Biochemist: The site on this ribonuclease P protein component, from an unclassified Verrucomicrobiota bacterium, mixes arginine-rich stretches with loops of small and nonpolar residues. How does a nanobody satisfy so much charge and polar backbone while still packing closely?

Structural biologist: We can compare mutants for clues. Nothing here is measured: every structure and outcome comes from a computational prediction.

Biochemist: The target is: MIGDPGAVESRGSAARPDIGLPRARRLTRTSGFQEAYGQGRKFVGRYMVLFLRNGPDAALRLGVVTSRKVGGAVARNRARRRIREVFRHARPDLTGAEDVVLVARAARREPSLDELRADFLALADRAGLRSATP

The starting nanobody, numbered sequentially rather than by an antibody scheme, is: QVKLQESGGGLVQPGESLTLSCAVSVRISDLHSVGWYRQAPGKQREMVASINRRGNTRYLDSVKGRFTVSRDNTKNTVKLQMNSLKPEDTAIYYCNALRISDDFSGKYWGQGTQVTVSS

Predicted complex (target, then binder):
Amino acid sequence: MIGDPGAVESRGSAARPDIGLPRARRLTRTSGFQEAYGQGRKFVGRYMVLFLRNGPDAALRLGVVTSRKVGGAVARNRARRRIREVFRHARPDLTGAEDVVLVARAARREPSLDELRADFLALADRAGLRSATP
Amino acid sequence: QVKLQESGGGLVQPGESLTLSCAVSVRISDLHSVGWYRQAPGKQREMVASINRRGNTRYLDSVKGRFTVSRDNTKNTVKLQMNSLKPEDTAIYYCNALRISDDFSGKYWGQGTQVTVSS
């Protein structure tokens, strides 16, 4: 057993893991999205596309993008909210430090949260954001 | 606010091993992750290994199987065991911490320790 003795961290004390997504944890500047697209580290999933943004200030912040193909403003806001929720719950398990841009894809029907979660986790594994086999 | 101090660098022959150590000024359990980056002359700094709060690890492909990152919460240190060293591993190695809180998300760096593998 190398590393964590386990007993210290199993008590479920307050606010751990931190799953919140306040503004400091979001990638909000247009230049950050442009950097992610230009760096070419793109991973295409069924319901979303994942781009990594590397840089000295990268810190596992999330940007979510929707296109008009997703629908009107209500549909796009809902898609963003659901993708943020999936990322928020996954972040404590991530091992990378890159910022992440997730682009919602249009689908014939709205995927369930479980479908979105599975899609994101597969993308995260391919991108090296989790300690799974690439 | 987070101070990181590396030790253990040096000059070695190919195939030899080194252990890098990093003292961390805050509880490692309060950080999202800790780990190691390296920078060779004329190249960009790249992540070598990281370990997050839950114990999950990530490695650069070229060091997998040779390098192992670990943490000691009792001594508040992060270690990088480097086995089977190659000349291409020559670089300055930096300890790194990622801190994520309500009002901050950012990285902290040590001053670096030189690792040189003779060719």

The first mutant is S50→H/N52→L/T57→N, in CDR2. S50 and N52 hydrogen-bond to the target backbone at T95 and L94, while T57 only grazes the target. Is it predicted to help, hurt or be neutral?

Structural biologist: It is predicted to hurt. H50 and L52 rest against target T95 and D93, N57 makes no lasting contact, and binder R58 loses its salt bridge to target E98. Trading hydrogen bonds for packing may leave that backbone unsatisfied.

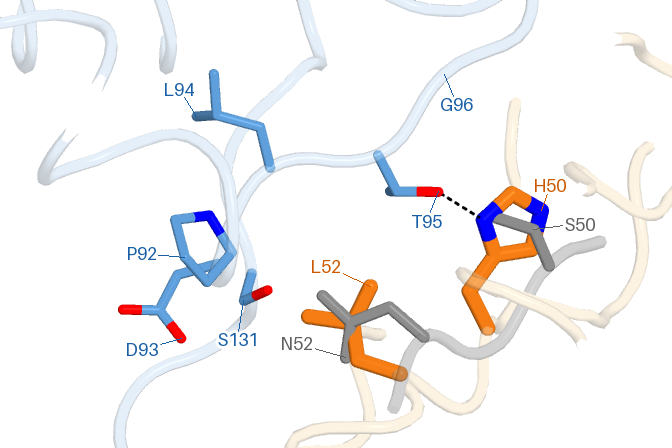
N52→L and S50→H near target D93, L94 and T95, with old side chains gray, new ones orange and target residues blue. Throughout, dashed lines are the polar contacts of just the one model drawn; the discussion ignores those that don't recur across predictions.

Biochemist: Take H32→E/R58→D/S105→T. H32, in CDR1, contacts target L60, P92 and L94; R58 reaches target T95, G96, E98 and G128; and S105, in CDR3, bonds to target A59's backbone. What would you expect for binding?

Structural biologist: Probably a severe weakening, with no reliable pose predicted. D58 might repel target E98, but the three substitutions cannot be separated.

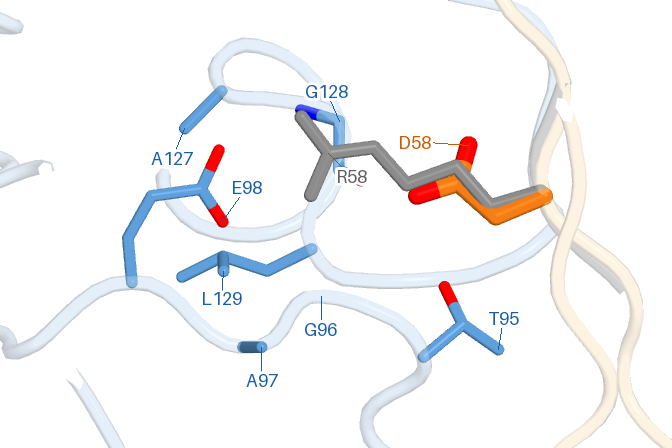
R58→D overlaid on the earlier pose, near target T95, G96 and E98.

Biochemist: H32→K/R58→N/D102→Q changes two of those positions and D102, which pairs with target R25. Is it a downgrade?

Structural biologist: Yes, a large predicted downgrade, again without a dependable pose. Disturbing all three CDRs may remove too many anchors at once.

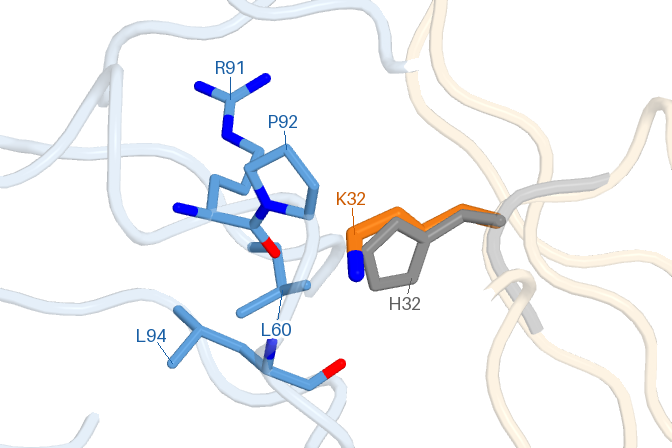
H32→K overlaid on the earlier pose, near target L60, P92 and L94.

Biochemist: S101's backbone bonds to target R25. Is S101→Q expected to increase affinity?

Structural biologist: No, a decrease is expected. The pose moves and Q101 has no stable partner. The lost bond used the backbone, so the effect may come through loop shape.

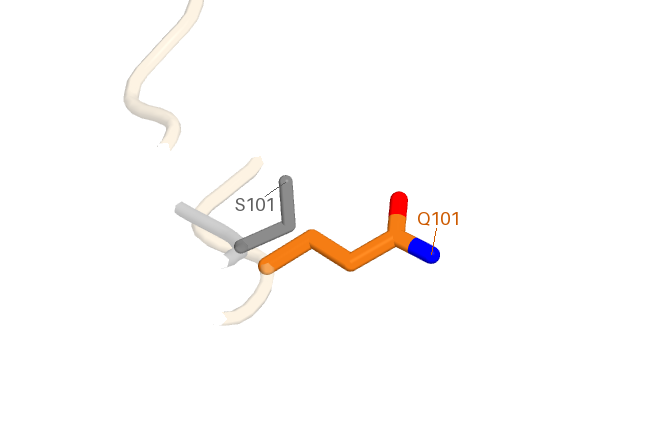
S101→Q, with the old binder overlaid on the new pose and no target residue near enough to draw.

Biochemist: F104, in CDR3, just brushes target A24. How does F104→W rate?

Structural biologist: It helps in the prediction and becomes the current lead. The binder resettles, with W104 against target R25 and S105 against target A59. The broader ring plausibly offers arginine more surface to lie on.

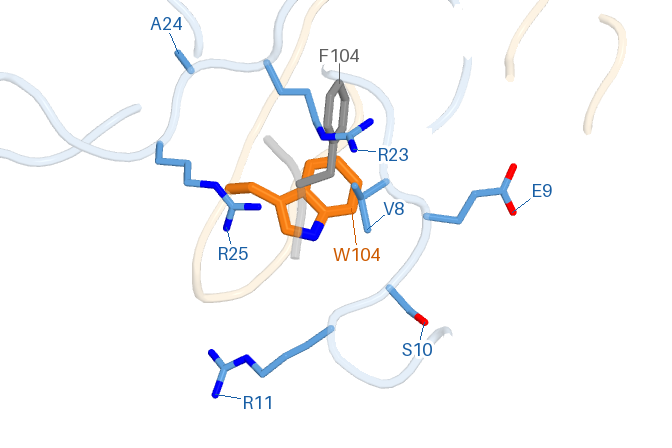
F104→W, with the old binder overlaid on the new pose, near target A24 and R25.

Biochemist: In this pose D102 forms a salt bridge with target R88. What should D102→E do to binding?

Structural biologist: Probably nothing much, so the current lead stays. The model shifts and E102 holds no steady contact, suggesting that this bridge contributes little.

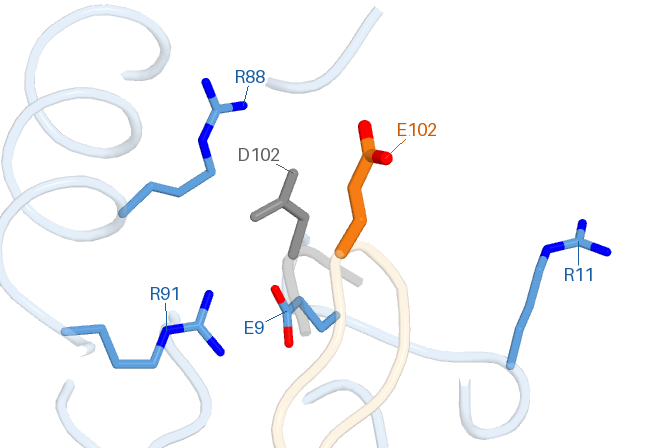
D102→E near target R88 and R91.

Biochemist: Consider H32→F/D103→S/S105→G. H32 now bonds to the target backbone at R91, P92 and L94, D103's backbone to target R25, and S105 to target A59. Is this a step down?

Structural biologist: Yes, a steep one in the prediction, with no trustworthy pose. Phenylalanine cannot reproduce histidine's hydrogen bonds, though that is only one possible cause.

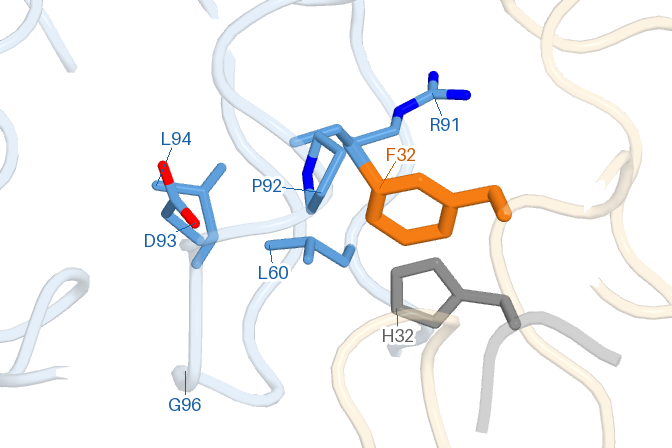
H32→F near target L60, R91, P92 and L94.

Biochemist: D103→L/S105→K/G106→K alters those same two CDR3 residues, plus G106, which skims target A59. Is higher affinity expected?

Structural biologist: No, much lower, and the model finds no convincing pose. Removing an acid and adding two lysines may be a poor match for so many target arginines.

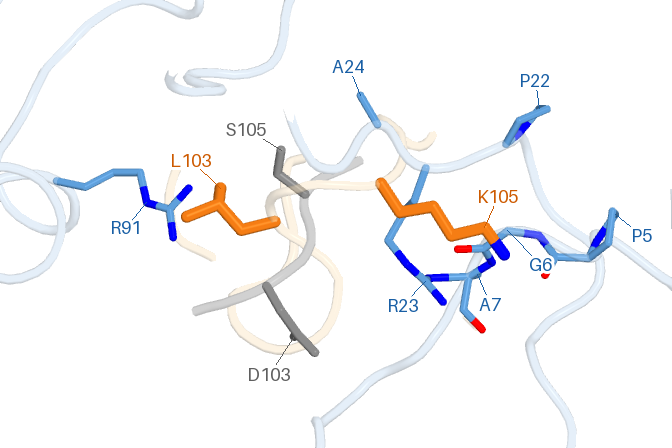
S105→K and D103→L overlaid on the earlier pose, near target R23, A24 and R91.

Biochemist: K107 hydrogen-bonds to the backbone of target A58. Does K107→G help, hurt or neither?

Structural biologist: It is predicted to hurt badly, leaving no reliable pose. Lysine's reach to that loop appears important, although glycine could also loosen CDR3.

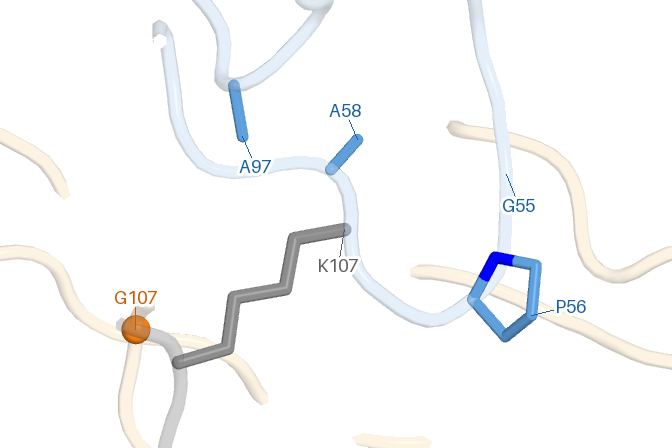
K107→G near target G55, P56 and A58.

Biochemist: In R99→D/S105→G/G106→F, R99 has no steady partner, S105 bonds to and packs against target A59, and G106 grazes it. What do you expect for binding?

Structural biologist: Probably stronger binding, and this becomes the current lead. G105 makes a backbone-to-backbone bond with target R25, and F106 packs against that arginine. D103 gains a salt bridge to target R26, and W104's backbone bonds to target R91. D99 has no steady contact here. Glycine may let the loop turn while the ring covers R25, but the credit belongs to the set.

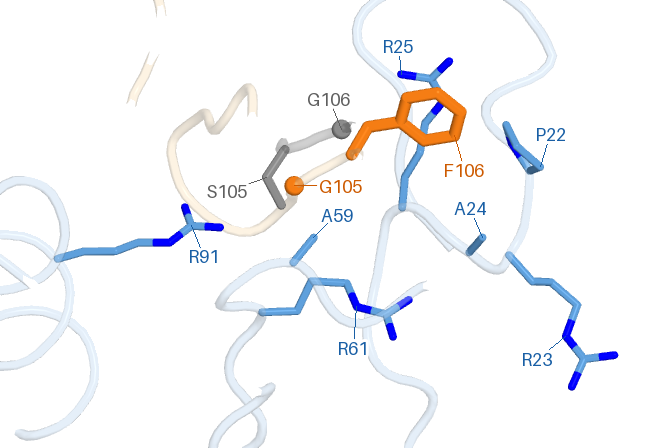
S105→G and G106→F near target R25 and A59.

Biochemist: K107 now packs against target A58 as well as bonding to it. Is K107→R a downgrade?

Structural biologist: Yes, a major predicted downgrade. R107 keeps the hydrogen bond but not the packing. G105 loses target R25, and D103 switches from target R26 to R88. With glycine also disfavored, lysine's particular shape seems to matter beyond its charge.

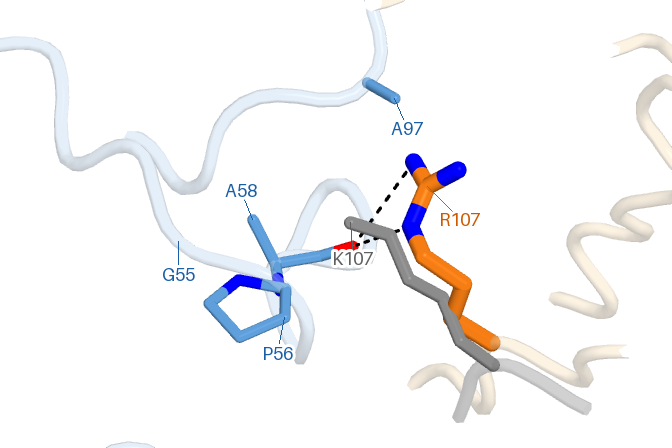
K107→R near target P56 and A58.

Biochemist: R54, in CDR2, packs against target D93 and forms a salt bridge with it. Should R54→H raise affinity?

Structural biologist: No, a drop is expected. H54 still touches and hydrogen-bonds to D93, but the salt bridge goes, as do several CDR3 bonds. A mostly neutral histidine probably holds the acid less well.

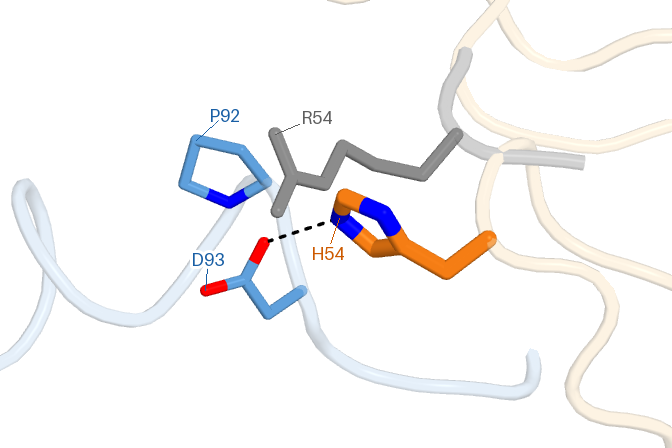
R54→H near target P92 and D93.

Biochemist: R58 still packs against target T95 and G96, pairs with E98 and bonds to G128's backbone, though target R41 is close. How would you rate R58→Y?

Structural biologist: It hurts greatly in the prediction. Y58 keeps only the G96 contact, and CDR3 loses bonds to target R25, R26 and R91. Arginine's long, hydrogen-bonding side chain apparently outweighs any repulsion from R41.

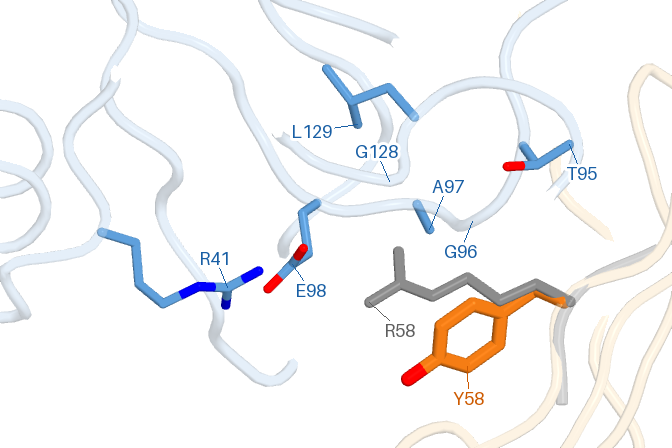
R58→Y near target R41, G96, E98 and G128.

Biochemist: I100 packs against target R91, and G105 has its backbone bond with target R25. What would I100→L/G105→Q do to binding?

Structural biologist: Probably weaken it sharply; no credible pose emerges. A side chain at 105 may obstruct the turn, but leucine could contribute too.

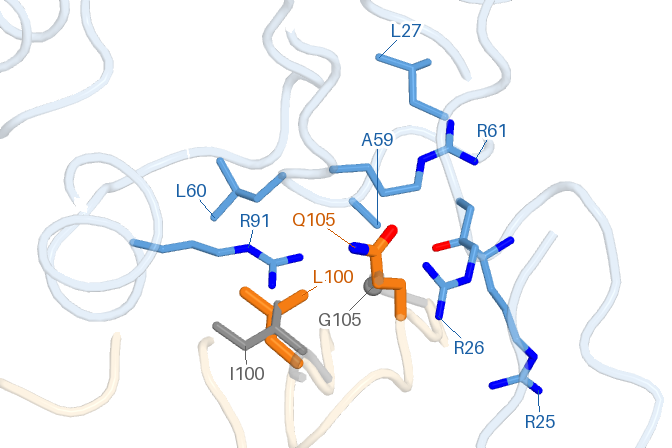
G105→Q and I100→L overlaid on the earlier pose, near target R25, L60 and R91.

Biochemist: W104→R/G105→Q pairs that glutamine with a change to W104, which lies against target P17 and R25. Is it a downgrade from the current lead?

Structural biologist: Yes, a large one as computed, again with no dependable pose. The shared glutamine is suspect, although putting arginine beside target R25 could also be costly.

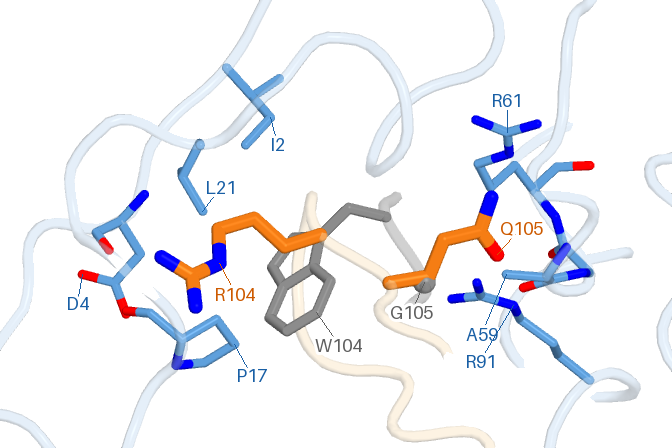
G105→Q and W104→R overlaid on the earlier pose, near target P17, R61 and R91.

Biochemist: For I100→V/D102→Y, I100 rests on target R91, while D102 now only brushes target R88 and R91. Is an affinity gain expected?

Structural biologist: Yes, a gain is expected, making this the current lead. V100 keeps the R91 contact, while Y102 packs against R88 and bonds through its backbone to both arginines. Binder H32 now packs against target R91, and R54 against target P92. An aromatic ring may suit this spot better than a loosely engaged acid, though valine's share is unknown.

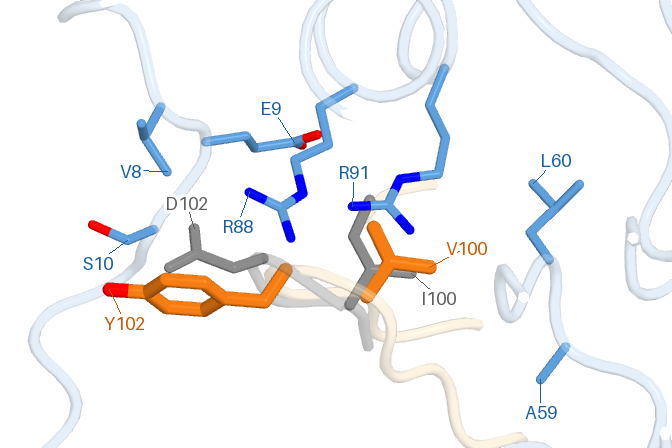
D102→Y and I100→V near target R88 and R91.

Biochemist: R53 has no lasting target contact, and G105 still bonds to target R25. Does R53→K/G105→S help, hurt or do neither?

Structural biologist: It is predicted to hurt a great deal. K53 stays unengaged, S105 returns to target A59, and D103 loses target L62 and R84. The remodelled loop seems to depend on glycine, although an indirect effect of K53 remains possible.

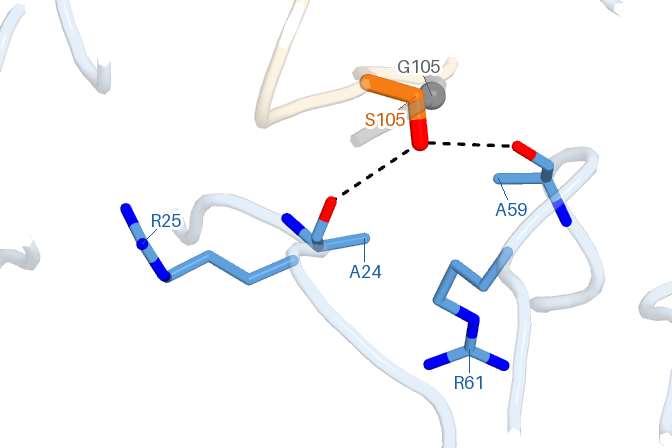
G105→S near target R25 and A59.

Biochemist: In the current lead, D103 packs against target L62, shares a backbone bond with it, and forms salt bridges to target R84 and R88. What do you expect from D103→G?

Structural biologist: Probably much weaker binding. G103 only grazes target R11 and G12, and Y102 loses its bond to target R91. The carboxylate likely pins the loop between the two helical arginines.

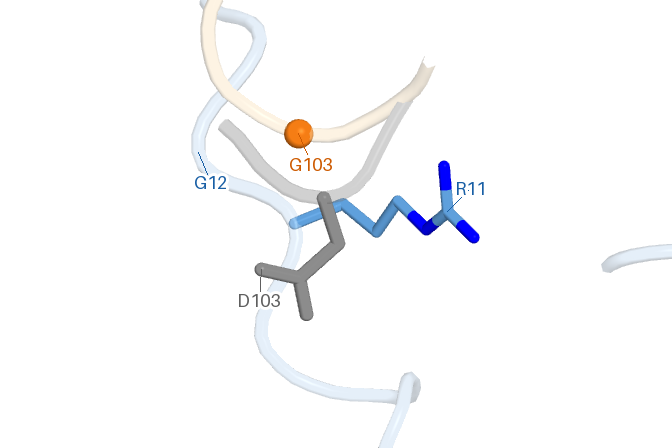
D103→G, with the old binder overlaid on the new pose, near target R11 and G12.

Biochemist: Which design is best overall?

Structural biologist: The one carrying R99→D/I100→V/D102→Y/F104→W/S105→G/G106→F, all in CDR3. It is predicted to be far better than the start, with a confidently modelled interface in which D99 also pairs with target R11.

Its sequence is: QVKLQESGGGLVQPGESLTLSCAVSVRISDLHSVGWYRQAPGKQREMVASINRRGNTRYLDSVKGRFTVSRDNTKNTVKLQMNSLKPEDTAIYYCNALDVSYDWGFKYWGQGTQVTVSS

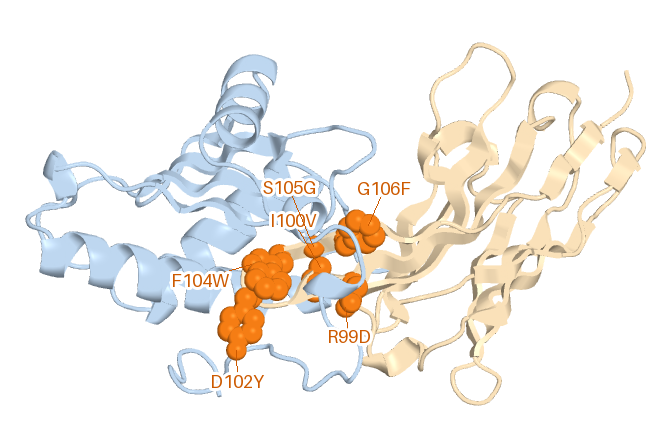
The final complex, with the target pale blue, the binder pale orange and side chains that differ from the start as orange spheres.

Biochemist: So what does this target want from a binder?

Structural biologist: The predictions favor aromatic rings against its arginines, with binder W104 and F106 on target R25 and Y102 on target R88. They favor aspartate at binder 103 for target R84 and R88, and flexible glycine at 105 in this loop. Binder H32, N52, R58 and K107 supply hydrogen bonds to the target's backbone, while R54 pairs with target D93. They disfavor stripping out those polar anchors, adding positive charge in the middle of CDR3, and assuming that arginine can stand in for lysine at 107.